User: The target is a DUF4160 domain-containing protein from a Planctomycetaceae bacterium.

Target sequence: MTVRKEYRVNGTDNYVIDAVPQADGTYVVYPRLHPPDKHGRGGAHHHLMAGGHICVSAGREPRSAEQAVKIGRCWAEGWSEYNRTGRFPGS

Starting nanobody, numbered sequentially: QVQLVESGGGLVQSGDSLRLSCTASGRISSISALGWYRQAPGKRRELVADIFRAGGTDYADSVKGRFTISRDNTKDTVYLQMNSLKPEDTAVYYCNAFDLFRNEDYWGKGTQVTVSS

Backbone model:
Amino acid sequence: MTVRKEYRVNGTDNYVIDAVPQADGTYVVYPRLHPPDKHGRGGAHHHLMAGGHICVSAGREPRSAEQAVKIGRCWAEGWSEYNRTGRFPGS
Amino acid sequence: QVQLVESGGGLVQSGDSLRLSCTASGRISSISALGWYRQAPGKRRELVADIFRAGGTDYADSVKGRFTISRDNTKDTVYLQMNSLKPEDTAVYYCNAFDLFRNEDYWGKGTQVTVSS
């Protein structure tokens, strides 16, 4: 079952993030709504892939809704910082 | 590669306050969030509070308005101020650090909080 979370970061940045279960027991995390990319940098800089999902290290895909939701929340906080500064935290 | 050391747990009475602290060390530059989880006997571990690198916070509904998470970035230390404690807050409290890119949690050994009525 897809889990949808909504966040507002810094009082200004709105997010809608889906944690979508896969047949193999993993989840894919999709930021369906997020602020536009202010810098135009690629997925290596902000972890949003061309397919619209959040990238994590290969073999580290989330296997629970709780873990997937945590990824989405941390990504939202990081995306807002990336737009403000040009750098995704921890990159 | 991240070490977490908790302190501040103990036995208190209902209505009392406690402050937990946790110091992170090691490869902490990649850590996206610091936080606290708790596990009561016979229950699953549950999120209590997270604080994100950018300063945002998140709380379990059961602790909102009573608990406050905060961070001293100069010391890589996270705190949990627990006010108006109730017997149902009794649990082992674990410090947590999360690396978003590796999807990896790091855990402290935990500190016992016991709230008597």

All structures and shifts in binding here come from computation, with nothing measured.

Might a design with S29F and L100G be expected to bind the target more poorly?

Advisor: No; binding should be similar, so the start remains the running best. The binder's CDR3 residue L100 packs against the target's I71, C74, W75 and F88, whereas glycine only grazes I71 and C74. In CDR1, F29 rests on the target's G90, which serine hardly reaches. That packing and rearranged salt bridges may offset the missing leucine.

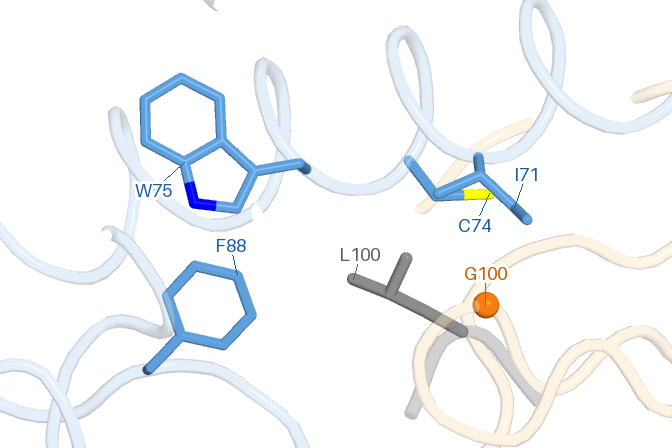
L100G beside the target's I71, C74, W75 and F88, with the old side chain gray, the new one orange and target residues blue. Each close-up shows one of several predicted models, with close polar atoms joined by dashes; the text goes by what most predictions agree on, which may be fewer bonds.

User: Do T57Y and N103D undermine what the running best already does well?

Advisor: No, the design is predicted to keep pace, and neither change is retained. In CDR2, Y57 adds a backbone hydrogen bond to the target's R73. In CDR3, D103 gives up asparagine's contacts with the target's Q67 and I71, but bridges to positively charged R60 and hydrogen-bonds to S57. The binder's F101 loses its own bonds to S57, so this looks like an even trade.

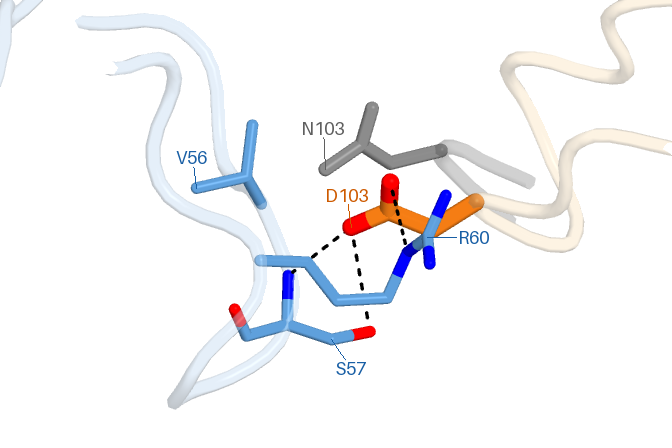
N103D near the target's V56, S57 and R60, with the old binder laid onto the new pose.

User: How do F52D and D58W look for binding?

Advisor: Very poor; predicted binding deteriorates sharply, and no reliable pose emerges. In CDR2, F52 lies against R73, C74 and E77 on a target helix, while D58 only brushes R73. Replacing a broad ring with a negative charge near E77 could be costly, though the bulky tryptophan may contribute.

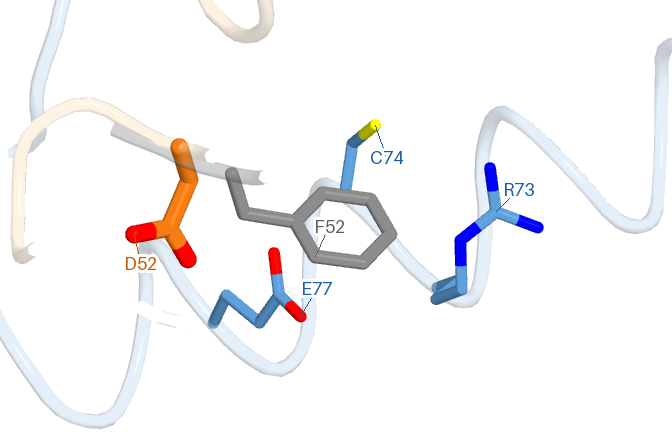
F52D with the target's R73, C74 and E77.

User: Would you expect weaker binding with F52S, L100S and N103K?

Advisor: Yes, far weaker binding is expected, and the binder cannot be placed with confidence. The serines remove two hydrophobic side chains that flank the target's C74. Lysine brings a positive charge to where N103 hydrogen-bonds to the backbone of the target's R60. Any of these could hurt.

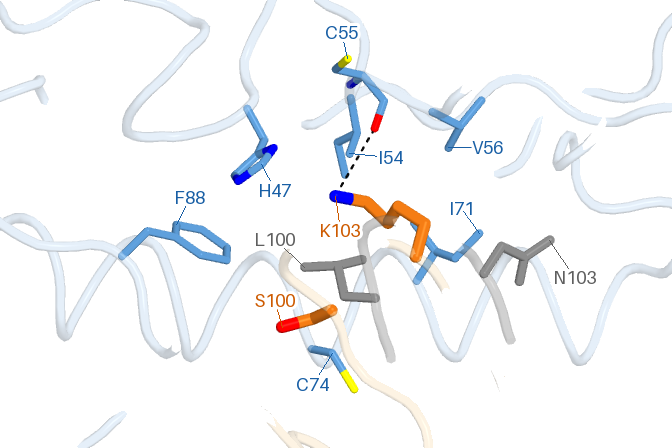
N103K and L100S among target residues including V56, I71, C74 and F88.

User: Do S30R and S32H cost the running best anything?

Advisor: No, predicted binding holds level, and the running best stays. In CDR1, H32 keeps serine's contact with the target's C74, reaches G90 and hydrogen-bonds to the backbone of P89. R30, like serine, merely skims G90. The added contacts bring no evident benefit.

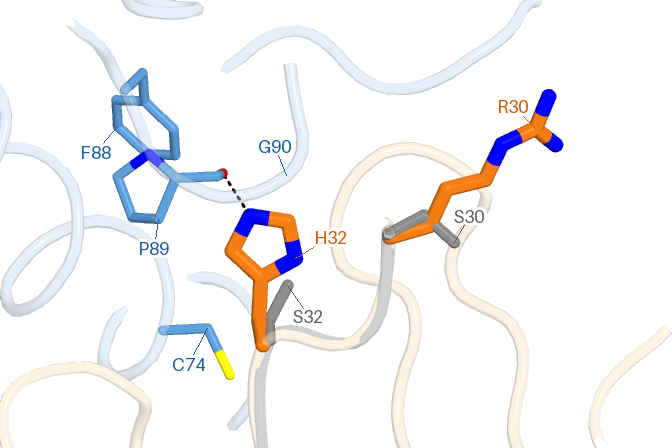
S32H and S30R near the target's C74, P89 and G90.

User: What is the outlook for S30T, N96S and F101L?

Advisor: Poor; modelled binding declines. T30 stays peripheral, but in CDR3 the shorter S96 loses asparagine's hydrogen bond to the target's K70. L101 still packs on the target's H47, F88 and S91 and adds G90, yet lacks F101's backbone bonds to S57. These lost polar links may explain the decline.

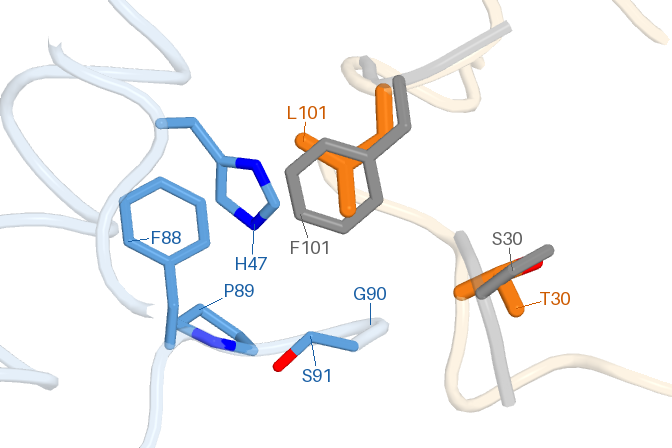
F101L and S30T beside the target's H47, F88, G90 and S91.

User: Might A33I, F52V and A54H bind more poorly?

Advisor: Yes, much poorer binding is expected, with no dependable pose. Valine is hydrophobic but probably too small to cover the helix as F52 does. The binder's A33 lightly touches the target's C74, and A54 its E77 and E81, so enlarging those alanines could also cause crowding.

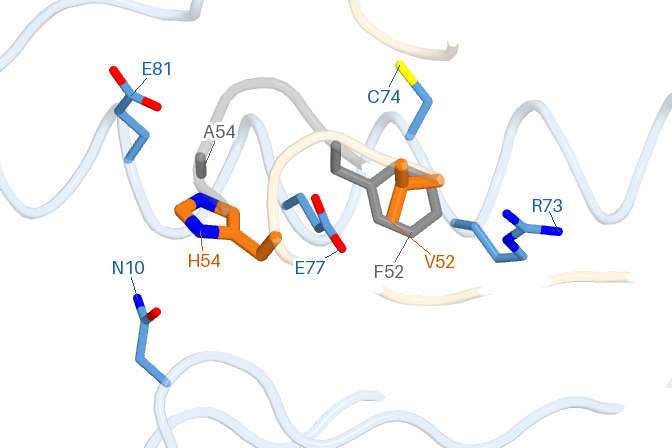
F52V and A54H with the target's R73, C74, E77 and E81.

User: Do D58T and E104R undermine the running best?

Advisor: No, they are predicted to build on it, and this becomes the running best. T58 packs against the target's R73, which aspartate only brushed, and the binder's D50 gains a salt bridge to R73. Position 104 in CDR3 hardly meets the target's R60 with either charge. Which change helps is unresolved.

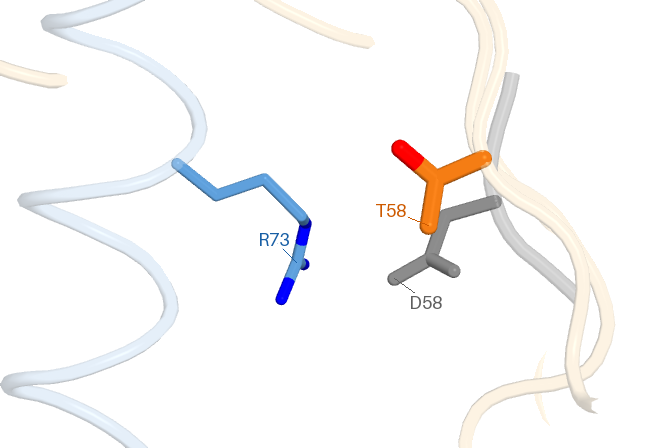
D58T beside the target's R73.

User: How do F52K and F98E look?

Advisor: Very poor; computed binding falls steeply, leaving no trustworthy pose. F98 in CDR3 packs on the target's K70, I71 and C74, along the same helix as F52. Charged side chains are probably poor substitutes for two rings covering that surface.

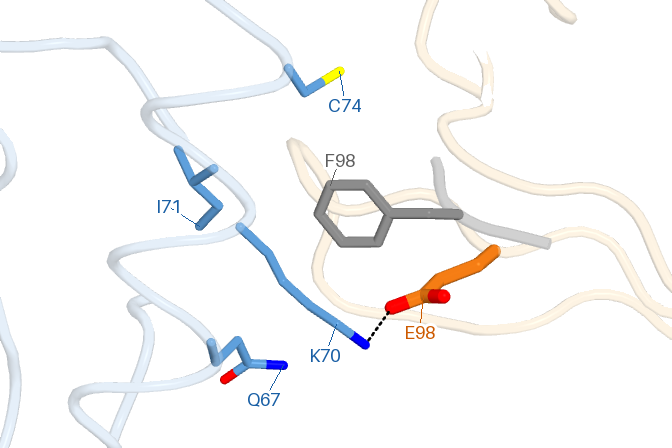
F98E with the target's Q67, K70, I71 and C74.

User: Should S30N, N96D and F98Y be expected to weaken binding?

Advisor: Yes, poorer binding is expected. N30 remains marginal, and D96 turns the hydrogen bond with the target's K70 into a salt bridge. However, Y98 loses phenylalanine's packing on I71, and the binder's N103 lets go of Q67. The added hydroxyl may fit badly here, though it is not tested alone.

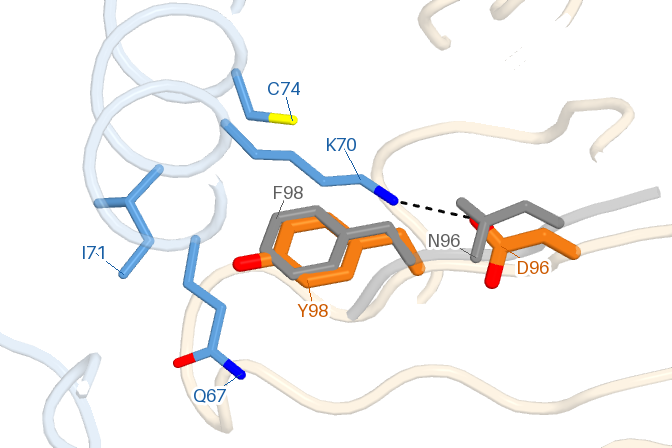
F98Y and N96D near the target's Q67, K70, I71 and C74.

User: Do G56P and F98I undercut the running best?

Advisor: Yes, severely in the prediction, which finds no convincing pose. Branched isoleucine may not reproduce F98's flat contact with the helix. Proline also restricts the CDR2 backbone where the binder's flexible G56 passes the target's E77, so either could be responsible.

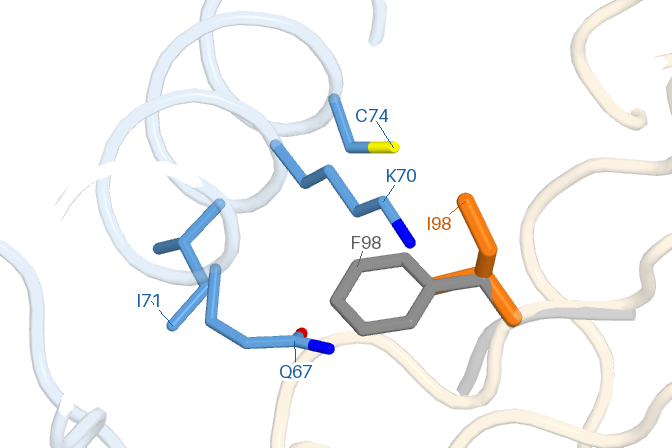
F98I with the target's Q67, K70, I71 and C74.

User: How do L100F and F101G look for binding?

Advisor: Unremarkable, with predicted binding about unchanged, so neither is kept. G101 loses F101's packing on the target's H47 and F88 and its bonds to S57. F100 keeps leucine's contacts and extends to the target's H47 and I54, so one ring may partly stand in for the other.

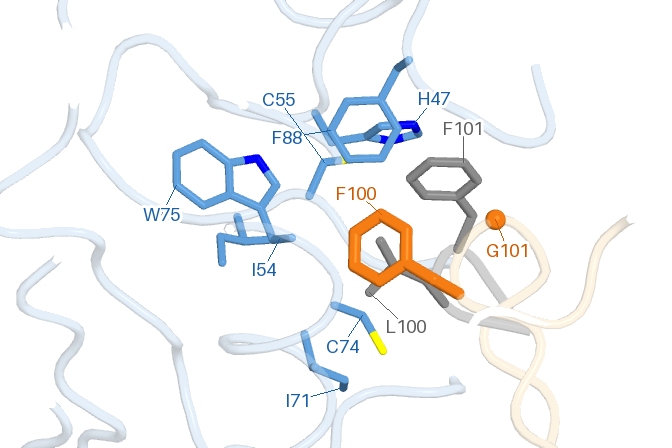
L100F and F101G among the target's H47, I54, I71, C74, W75 and F88.

User: Might F101R and R104E bind more poorly?

Advisor: Yes, much poorer binding is expected. R101 touches the target's H47 and bonds to the backbone of G90, but loses F88 and S57, this time with no larger residue at 100 to compensate. Restoring E104 leaves only faint contact with the target's R60, though it may undo some of the earlier gain.

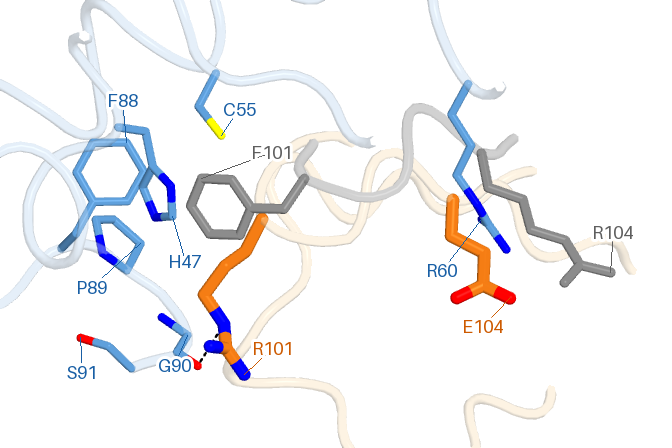
F101R and R104E near the target's H47, R60, F88 and G90.

User: Do S30M and F98D undermine the running best?

Advisor: Yes, the predicted loss is large, and the pose shifts. M30 makes no lasting contact. D98 forms salt bridges with the target's R60 and K70 but abandons I71 and C74, while the binder's L100 leaves W75. Charge pairing apparently cannot replace the ring's packing.

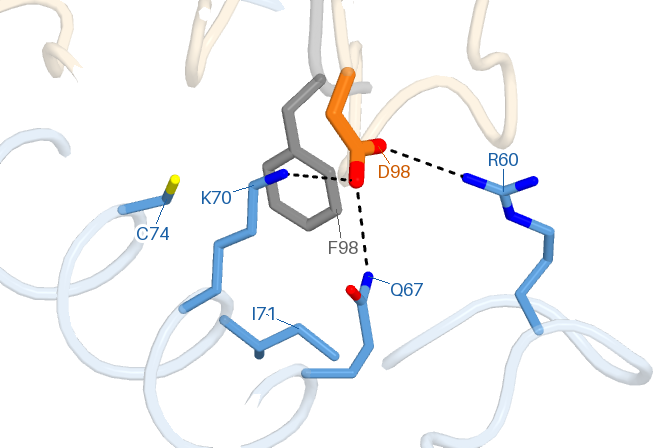
F98D with the target's R60, K70, I71 and C74.

User: How do R53S and T58D look?

Advisor: Promising: predicted binding improves, making this the running best. In CDR2, S53 packs on the target's P89 as arginine did, and neighbouring A54 gains packing and a backbone hydrogen bond to E77. The smaller residue may let the loop settle closer. Restored D58 only brushes the target's R73, so threonine's packing there appears dispensable.

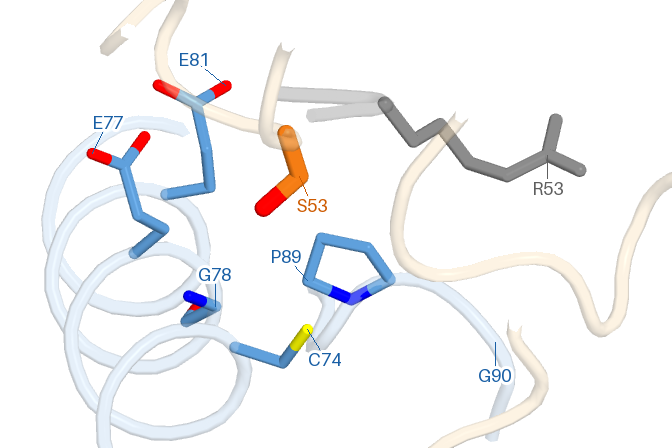
R53S near the target's E77, G78, E81 and P89.

User: Would S32T, F52Y and N103D be expected to bind more poorly?

Advisor: Yes, far poorer binding is expected. T32 and Y52 keep their predecessors' contacts on the target helix. D103 leaves the target's I71 for V56 and S57, and the binder's F101 loses its backbone pairing with S57. Since N103D was tolerated alongside T57Y, the contacts don't explain a drop this large.

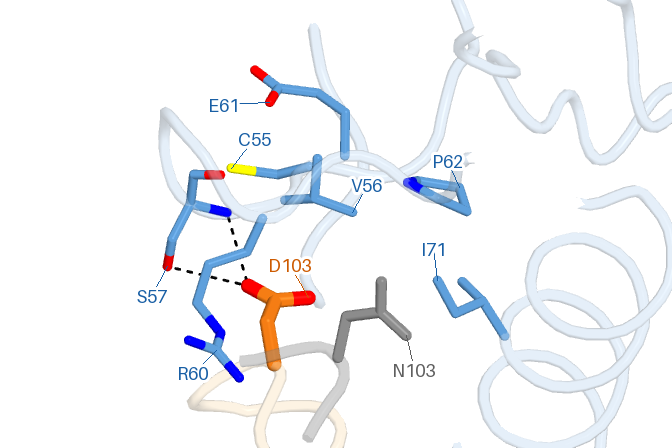
N103D among the target's V56, S57, R60 and I71.

User: Do D99L, L100M and D105N undermine the running best?

Advisor: No, they are predicted to build on it, and all are kept. In CDR3, position 99 has no steady target contact before or after. M100 keeps the target's C74 and W75 but loses I71 and F88, and N105 gives up aspartate's salt bridge to K70. The contacts don't explain the gain; shedding two negative charges might favor the loop's bound shape.

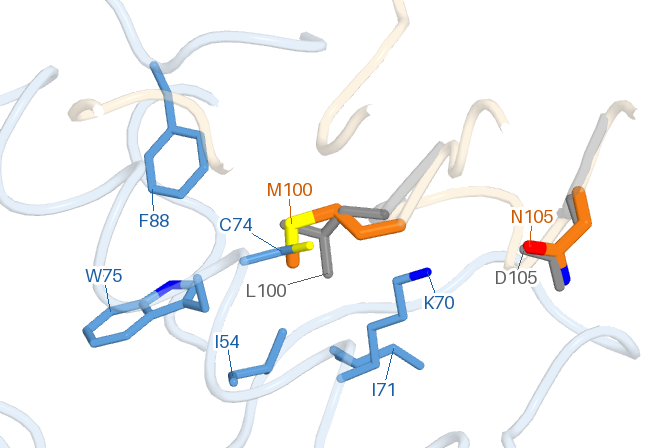
L100M and D105N near the target's K70, I71, C74 and W75.

User: Which design is best overall?

Advisor: That last one, which carries R53S, D99L, L100M, E104R and D105N. It is predicted to bind far better than the start, with a confidently modelled interface.

Its sequence: QVQLVESGGGLVQSGDSLRLSCTASGRISSISALGWYRQAPGKRRELVADIFSAGGTDYADSVKGRFTISRDNTKDTVYLQMNSLKPEDTAVYYCNAFLMFRNRNYWGKGTQVTVSS

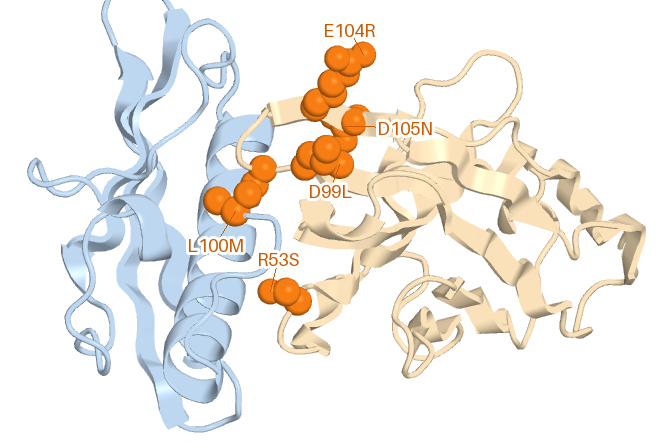
The whole final complex, with the target pale blue, the binder pale orange and side chains that differ from the start as orange spheres.

User: What does this target want from a binder?

Advisor: The predictions favor phenylalanines at binder positions 52 and 98, covering the target helix from K70 to E77. Every design replacing either fares worse, even with tyrosine, though other changes always come along. Position 100 is more forgiving, with methionine against the target's C74 and W75 in the best design. F101 packs on the target's H47 and F88 and pairs its backbone with S57; losing it is tolerated only alongside F100.

Polar groups surround this core. The binder's Y37, D50 and N96 engage the target's K70, and N103 bonds to R60 and Q67. A small serine at 53 and the backbone of binder residues 54 to 56 suit the surface around the target's E77 and G78.

The predictions argue against small or charged residues at 52 and 98, and against trading their packing for salt bridges. Extra contacts at the CDR1 edge show no clear reward.